Mutations in a minibinder against L-rhamnose mutarotase

The target is bacterial L-rhamnose mutarotase: MKQAFVMQLKPGCEAQYRQRHDEIWPDLVVLLKDYGIADYHIYLQPQTLQLFAHCSVPDNFDGAALKQEAVMQRWWHSMSPLMATLPGSHEPLSIPLQPMFCLE

The starting minibinder is: SREEMAREIIKYIREAVAVSDPSPEVRAIIEEGIRLIRAGDVEGVRRVLQENFLKLSGAIQFYFAAYIPYIEQGPEASAFPPQ

Predicted structure:
């Protein structure tokens, strides 16, 4: 299944956001792949600082379980100063995007 | 909770306003949107956004837009963990 969403970067955090992903933790990469996440791309709109992302997840994807993983939570904690996050947590605030067209 | 989401989104809106220092007209639009968030009026927030998005910064557009699916769809709207 394809998923797409948008997140919001804070002003002045562009280079650090990029660097953190350039140095993404190997344990996080293993975790995401174990959950079946693939083709994960993140794009920045440099004027609004919106981050547009899309990926593929398996039909049996358990996003609720992934949110409980200690590695995921530590990553979010480390990234939370750079971006808008959900209340009471460190998960990035995100808006799911509606699919409008797919060319196979 | 819905109340926690409203407070957090209003906090981000206030931070964006402090940075951008918008015109009095744009401030009035933003304050109406905040009032509607506090009132739990999802359709009012949608209307304010759709009628005014060309006047709003990308950050303000994002925060008004983020409120809507979280209230309409609940926690399942964010089931996929973004990075």
């Amino acid at each position: 299944m394809k998923q797409a969403f948008v997140m919001q970067l804070k002003p002045g955090c562009e280079a650090q956001y990029r660097q953190r992903h350039d140095e993404i933790w190997p344990d996080l990469v293993v975790l995401l792949k174990d959950y079946g996440i693939a083709d994960y791309h993140i794009y920045l709109q440099p004027q609004t600082l919106q981050l547009f992302a899309h990926c593929s997840v398996p039909d049996n994807f358990d996003g609720a379980a992934l949110k409980q993983e200690a590695v995921m939570q530590r990553w979010w904690h480390s990234m939370s100063p750079l971006m808008a996050t959900l209340p009471g947590s460190h998960e990035p605030l995100s808006i799911p995007l509606q699919p409008m067209f797919c060319l196979e | 909770s819905r109340e926690e989401m409203a407070r957090e989104i209003i906090k981000y809106i206030r931070e964006a306003v402090a940075v951008s220092d918008p015109s009095p007209e744009v401030r009035a639009i933003i304050e109406e949107g905040i009032r509607l968030i506090r009132a739990g009026d999802v359709e009012g927030v949608r209307r304010v956004l759709q009628e005014n998005f060309l006047k709003l910064s990308g950050a303000i557009q994002f925060y008004f837009a983020a409120y809507i699916p979280y209230i309409e769809q609940g926690p399942e709207a964010s089931a996929f963990p973004p990075q």

All structures and binding effects described here are computed estimates, which only experiments could confirm.

1. Q: In the starting design, the first reference, binder Y12 in helix 1 rests against target A84 and hydrogen-bonds to the backbone and side chain of T85. If the Y12M mutant were made, would it lose grip on the target? A: Yes, its grip is predicted to loosen. The mutant cannot be placed reliably on the target, so its contacts are unknown. Methionine lacks the tyrosine ring and hydroxyl, and probably cannot keep the link to T85.

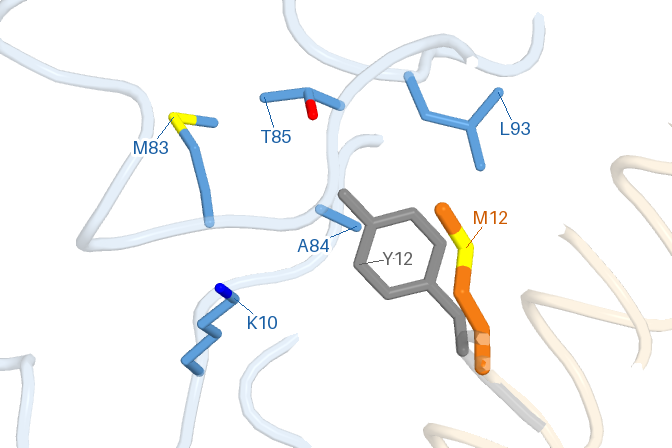
Y12M, with the old side chain in gray, the new one in orange, and target residues including A84 and T85 in blue. Throughout, dashed lines are the polar contacts of just the one model drawn; the text goes by what most predictions agree on, which may be fewer bonds.

2. Q: Binder F62 in helix 4 sits against target V6, M7, Q8, L93 and I95. Does F62Y do anything to binding at all? A: Not really, it is predicted to be neutral. Y62 keeps that packing and adds hydrogen bonds to the backbone of target V6 and L93. These may only repay the cost of taking a hydroxyl out of water. The reference keeps F62.

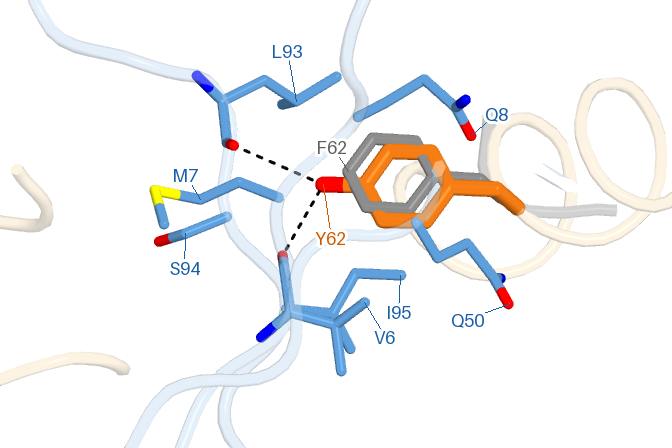
F62Y beside target V6, M7, Q8, L93 and I95.

3. Q: In binder helix 4, G58 grazes target Q8, T48 and Q50, while Y63 lies against target Q8, A84 and L93. Would G58L+Y63M hurt the binder's grip? A: Yes, it is expected to weaken binding. No dependable model of the complex emerges. Leucine may crowd a spot that suits glycine, or the ring at 63 may be missed, but the two effects cannot be separated.

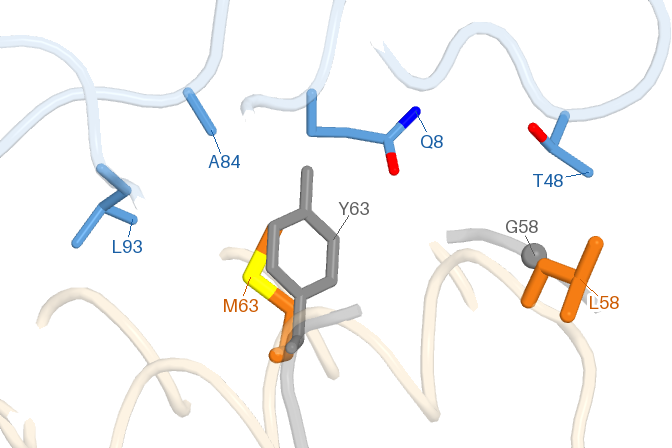
G58L+Y63M with target Q8, T48, A84 and L93.

4. Q: Binder P69 in helix 4 just reaches target I95. P82, in the binder's tail loop, contacts target F5, M7, E91, P92 and S94, and its backbone hydrogen-bonds to W76. I'm deciding whether to order P69Y+P82A. Does it bind better or worse than the reference? A: Far better, by prediction, and it becomes the reference. Y69 lies against target I95 and P96, while A82 keeps the W76 bond and packs only against P92. Binder V19 now meets target P11, and binder Y70 and F80 meet target S94. The new ring plausibly covers more nonpolar surface, and alanine may let the tail settle differently, but neither mutation can take the credit alone.

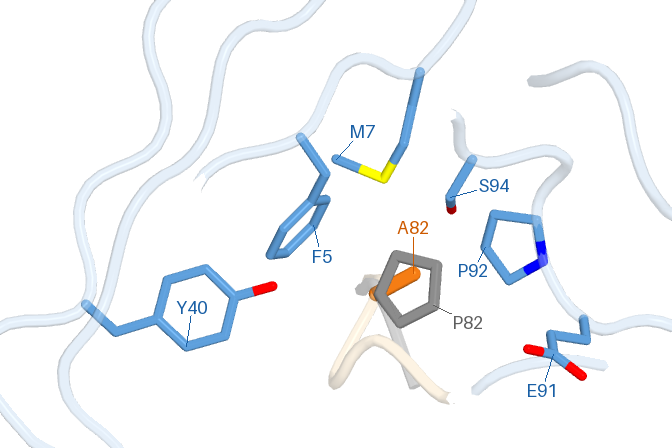
P82A among target F5, M7, E91, P92 and S94.

5. Q: In this reference, binder S78 in the tail only brushes target K67. How does S78H rate as a modification to binding? A: Most likely neutral, according to the prediction, so S78 stays. H78 has the same marginal contact with K67, suggesting that this side chain contributes little to the interface.

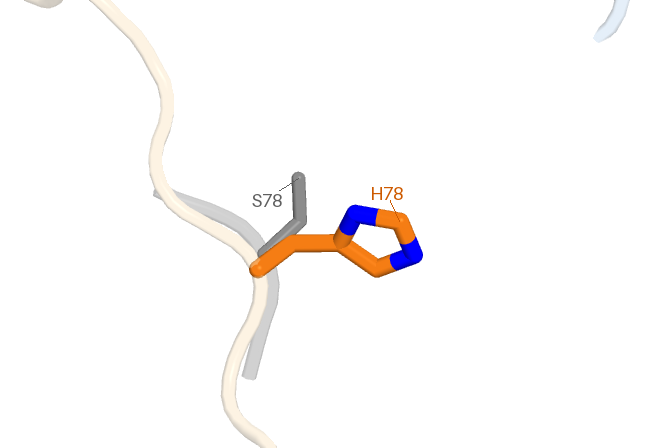
S78H, with no target residue near enough to be drawn.

6. Q: Binder Y12 contacts target A84 and L93 and hydrogen-bonds to T85, while binder S78 grazes target K67. Would a Y12Q+S78D mutant lose grip? A: Yes, its modelled grip loosens. Q12 only skims target K10 and A84, and D78 has no lasting contact, although binder Q83 gains one with target H21. Since Y12M also fares worse, losing the tyrosine is the likelier cause, though S78D may contribute.

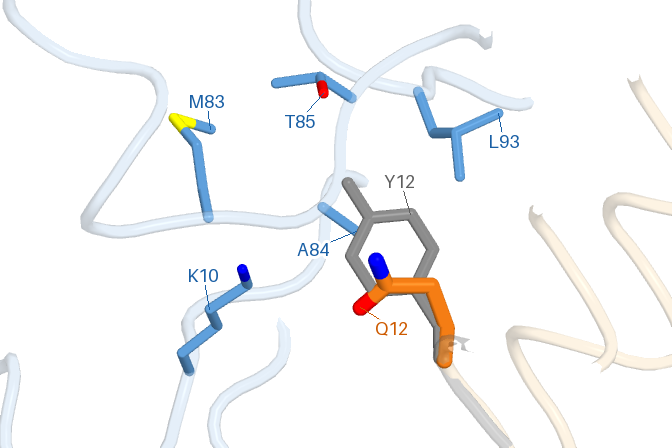
Y12Q near target K10, A84, T85 and L93.

7. Q: Binder E8 in helix 1 leans on target P87, and binder F80 in the tail contacts target F5, S94, I95 and P96. Does E8V+F80L affect binding at all? A: Not really, the computed effect is neutral and the reference stands. V8 still meets P87, and L80 keeps all of F80's partners except I95. Binder Y70 stops packing against target S94, and binder Q83 loses its backbone bond to target Y17. Valine and leucine apparently preserve enough nonpolar contact.

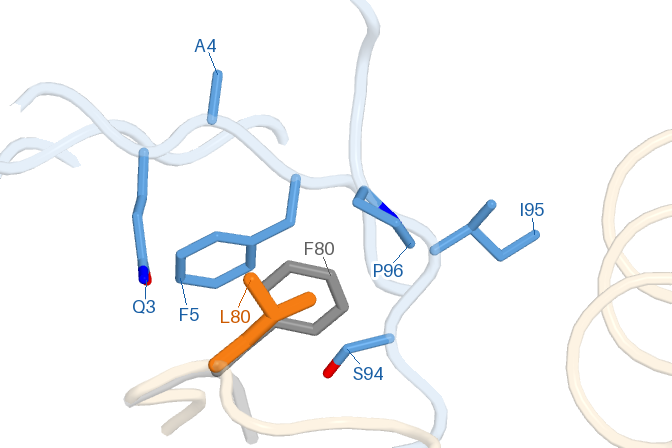
F80L with target F5, S94, I95 and P96.

8. Q: Binder M5 in helix 1 rests on target P87, and binder F62 on target V6, M7, Q8, L93 and I95. Would M5R+F62Y hurt the grip? A: Yes, predicted binding is far weaker. R5 hardly reaches P87, while Y62 bonds to the backbone of V6 and L93 but no longer packs against L93. Binder Y70 loses its packing with target S94, and binder Q83 its bond to target Y17. F62Y alone is neutral in the starting design, so suspicion falls on putting charged arginine at a nonpolar contact, although M5R is not tested alone.

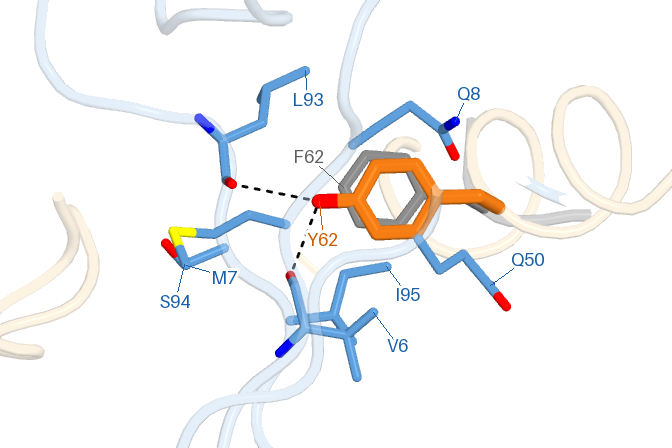
F62Y surrounded by target V6, M7, Q8, L93 and I95.

9. Q: Binder F80 contacts target F5, S94, I95 and P96. The binder's last residue, Q83, lies against target Y40 and bonds through its backbone to Y17. Before I order F80V+Q83N, does it bind better or worse than the reference? A: Neither, it is predicted to be about the same and is not kept. V80 touches only F5. N83 makes backbone hydrogen bonds to target H21, Y40 and W75, plus a side-chain bond to W75. Gains at the tip may offset the packing lost at 80.

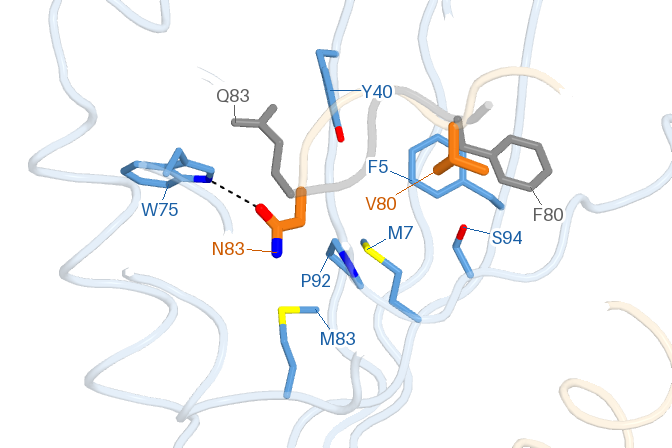
F80V+Q83N with target F5, Y40, W75 and S94.

10. Q: Binder E8 touches target P87, and binder Y63 sits against target Q8 and A84. How does E8Y+Y63H rate? A: Most likely harmful to binding, as modelled. Y8 contacts target L86 as well as P87, but H63 only grazes target Q8, A84 and L93. The smaller, more polar histidine probably fills the site less well. That fits the result for G58L+Y63M, though neither mutant isolates position 63.

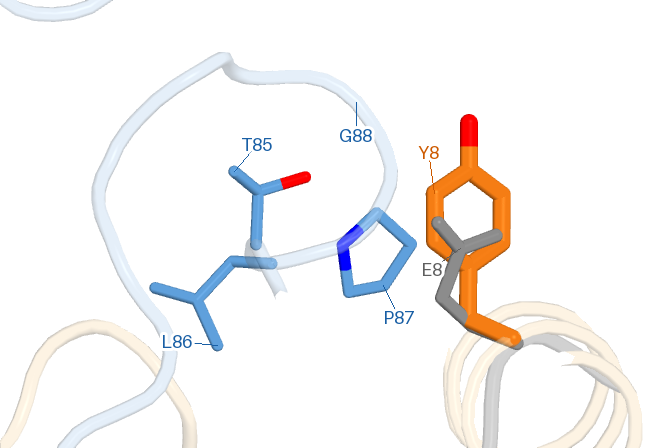
E8Y next to target T85, L86, P87 and G88.

11. Q: Binder F62 covers target V6, M7, Q8, L93 and I95, and binder A66, a turn along helix 4, just reaches I95. If F62V+A66S were made, would it lose grip? A: Yes, a looser grip is expected. V62 packs only against target Q50, S66 meets L93, and the backbone of binder G58 bonds to Q50. Valine seems too short to span the patch that the ring covers, though serine may share the blame.

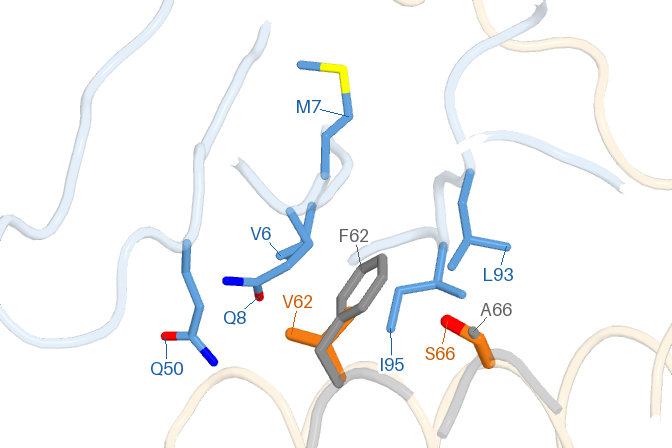
F62V+A66S with target V6, M7, Q8, Q50, L93 and I95.

12. Q: Binder A66 makes only a glancing contact with target I95. Does A66M do anything to binding? A: Yes, it weakens predicted binding. M66 packs against target L93 and I95, but binder Y70 loses its packing with target L86 and L93 and its bond to the S94 backbone. The long side chain may crowd the meeting of helix and target, and the shift at Y70 could be a symptom of that rather than the cause.

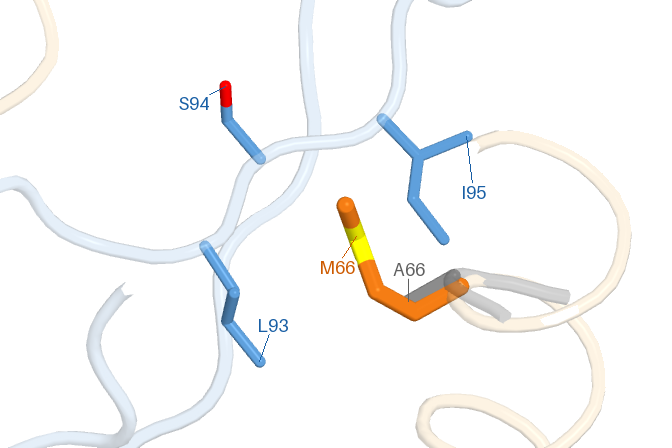
A66M facing target L93, S94 and I95.

13. Q: Binder P81 in the tail nestles among target F5, I37, Y40, C55 and F61, with a backbone bond to Y40. Would P81L hurt the grip? A: No, binding is predicted to hold steady, and the reference keeps P81. L81 touches only target G63. Binder F80 gains target F61 but loses S94 and P96, and binder Y70 also stops packing against S94. The tail may rearrange, but the contacts do not explain why these losses cost so little.

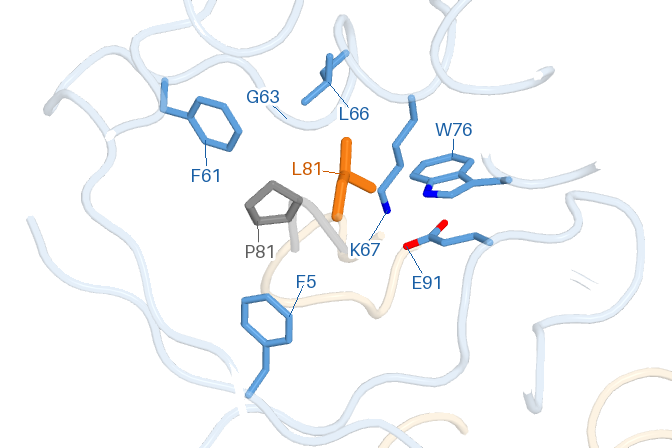
P81L near target F5, F61, G63, L66 and W76.

14. Q: Binder E8 rests on target P87. Binder Y70 in helix 4 contacts target L86, L93 and S94 and bonds to the S94 backbone. I'm considering ordering E8T+Y70S. Does it bind better or worse? A: Neither, computed binding is about the same, and the reference is unchanged. T8 keeps the P87 contact, S70 has no stable partner, and binder Q83 loses its bond to target Y17. Y70 appears to matter less than its contacts suggest, unless T8 compensates.

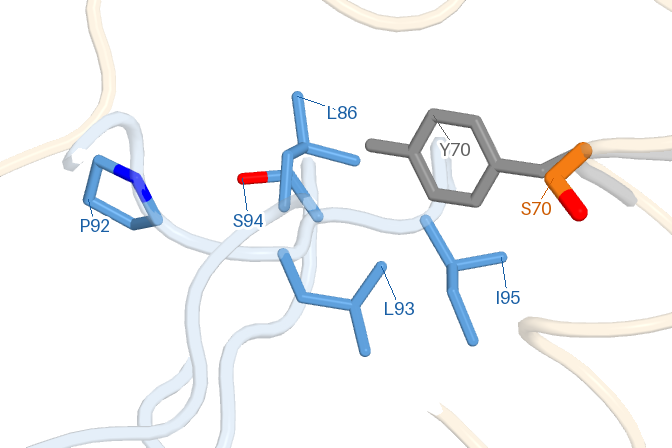
Y70S beside target L86, L93 and S94.

15. Q: Binder Q83 lies against target Y40, with a backbone bond to target Y17. How does Q83M rate as a modification? A: Most likely beneficial: predicted binding improves, and this mutant becomes the reference. Binder M83 packs among target H21, I24, L32, Y40, I42 and W75 and makes backbone bonds to H21, Y40 and W75, while binder P81 loses target C55. N83 makes the same backbone bonds in the neutral F80V+Q83N mutant, so the gain probably comes from a flexible, nonpolar side chain filling a largely hydrophobic pocket.

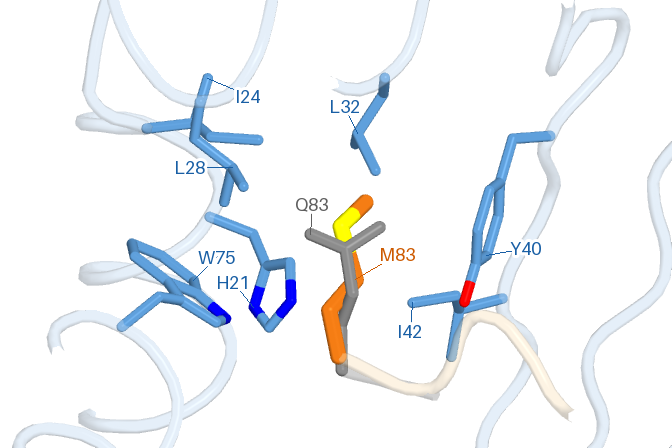
Q83M among target H21, I24, L32, Y40, I42 and W75.

16. Q: Binder F80 contacts target F5, S94, I95 and P96, and binder P81 contacts target F5, I37, Y40 and F61, with a backbone bond to Y40. Would F80A+P81L lose grip? A: Yes, its grip is predicted to loosen. A80 reaches only target Q3 and F5. L81 meets target I37, L66, M72 and W76, with backbone bonds to Q3 and Y40. Among other shifts, binder M83 loses target I24 and binder S78 loses a bond to target E91. P81L is neutral in the previous reference, so alanine may be too small at 80, or the pair together may unsettle the tail.

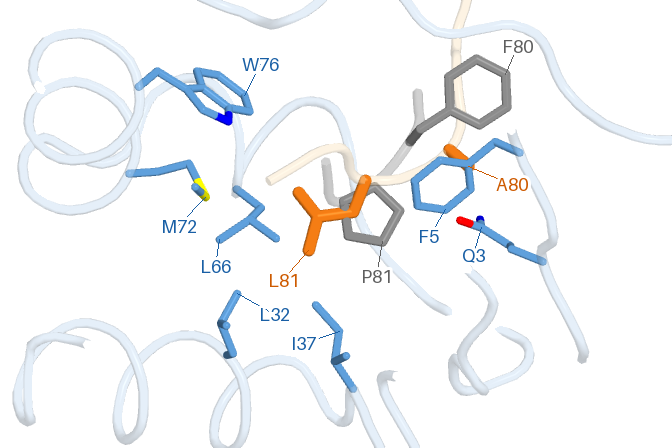
F80A+P81L with target Q3, F5, I37, L66, M72 and W76.

17. Q: Binder F80 lies against target F5, S94, I95 and P96. Does F80Y change binding at all? A: Yes, it is computed to weaken it. Y80 keeps F5 and P96 and gains target Q3, but leaves S94 and I95. Binder I9 and Y12 gain target L93, and binder P81 regains target C55. Binder A66, S78 and M83, however, lose L93 packing, the E91 bond and W75 packing on the target, respectively. The added hydroxyl may move the ring and, with it, the tail.

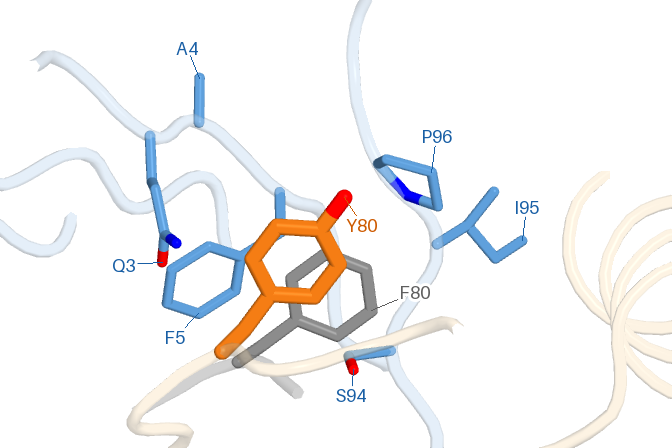
F80Y beside target Q3, F5, S94, I95 and P96.

The best design overall carries P69Y+P82A+Q83M and is predicted to bind far better than the start, with a confidently modelled interface: SREEMAREIIKYIREAVAVSDPSPEVRAIIEEGIRLIRAGDVEGVRRVLQENFLKLSGAIQFYFAAYIYYIEQGPEASAFPAM

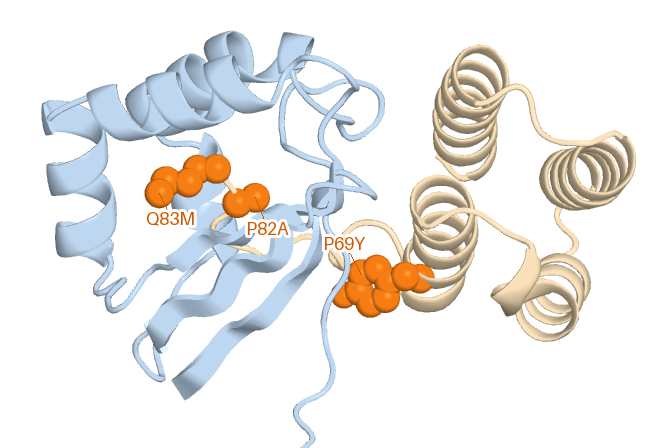
The whole final complex, with the target in pale blue, the binder in pale orange and the side chains changed by P69Y+P82A+Q83M as orange spheres.

The predictions favor a binder that holds this target with two helices and a tail. On helix 1, they favor tyrosine at 12, bonded to target T85, and probably a nonpolar residue at 5, against target P87. On helix 4, they favor a large aromatic ring at 62, over target V6, M7, Q8, L93 and I95, probably tyrosine at 63, and a small alanine at 66. Tyrosine at 69, against target I95 and P96, brings a large predicted gain together with alanine at 82. In the tail, they favor methionine at 83, in the pocket lined by target I24, L32, Y40, I42 and W75, and a hydrophobic residue at 80, where leucine and valine can replace phenylalanine in the pairs tried.

Binder positions 8, 70, 78 and 81 each tolerate some change, with no predicted benefit. The changes to avoid are removing Y12, adding bulk at 66 and adding a hydroxyl to the ring at 80. On the less direct evidence of paired mutations, the predictions also disfavor arginine at 5, valine at 62, methionine or histidine at 63, and alanine at 80.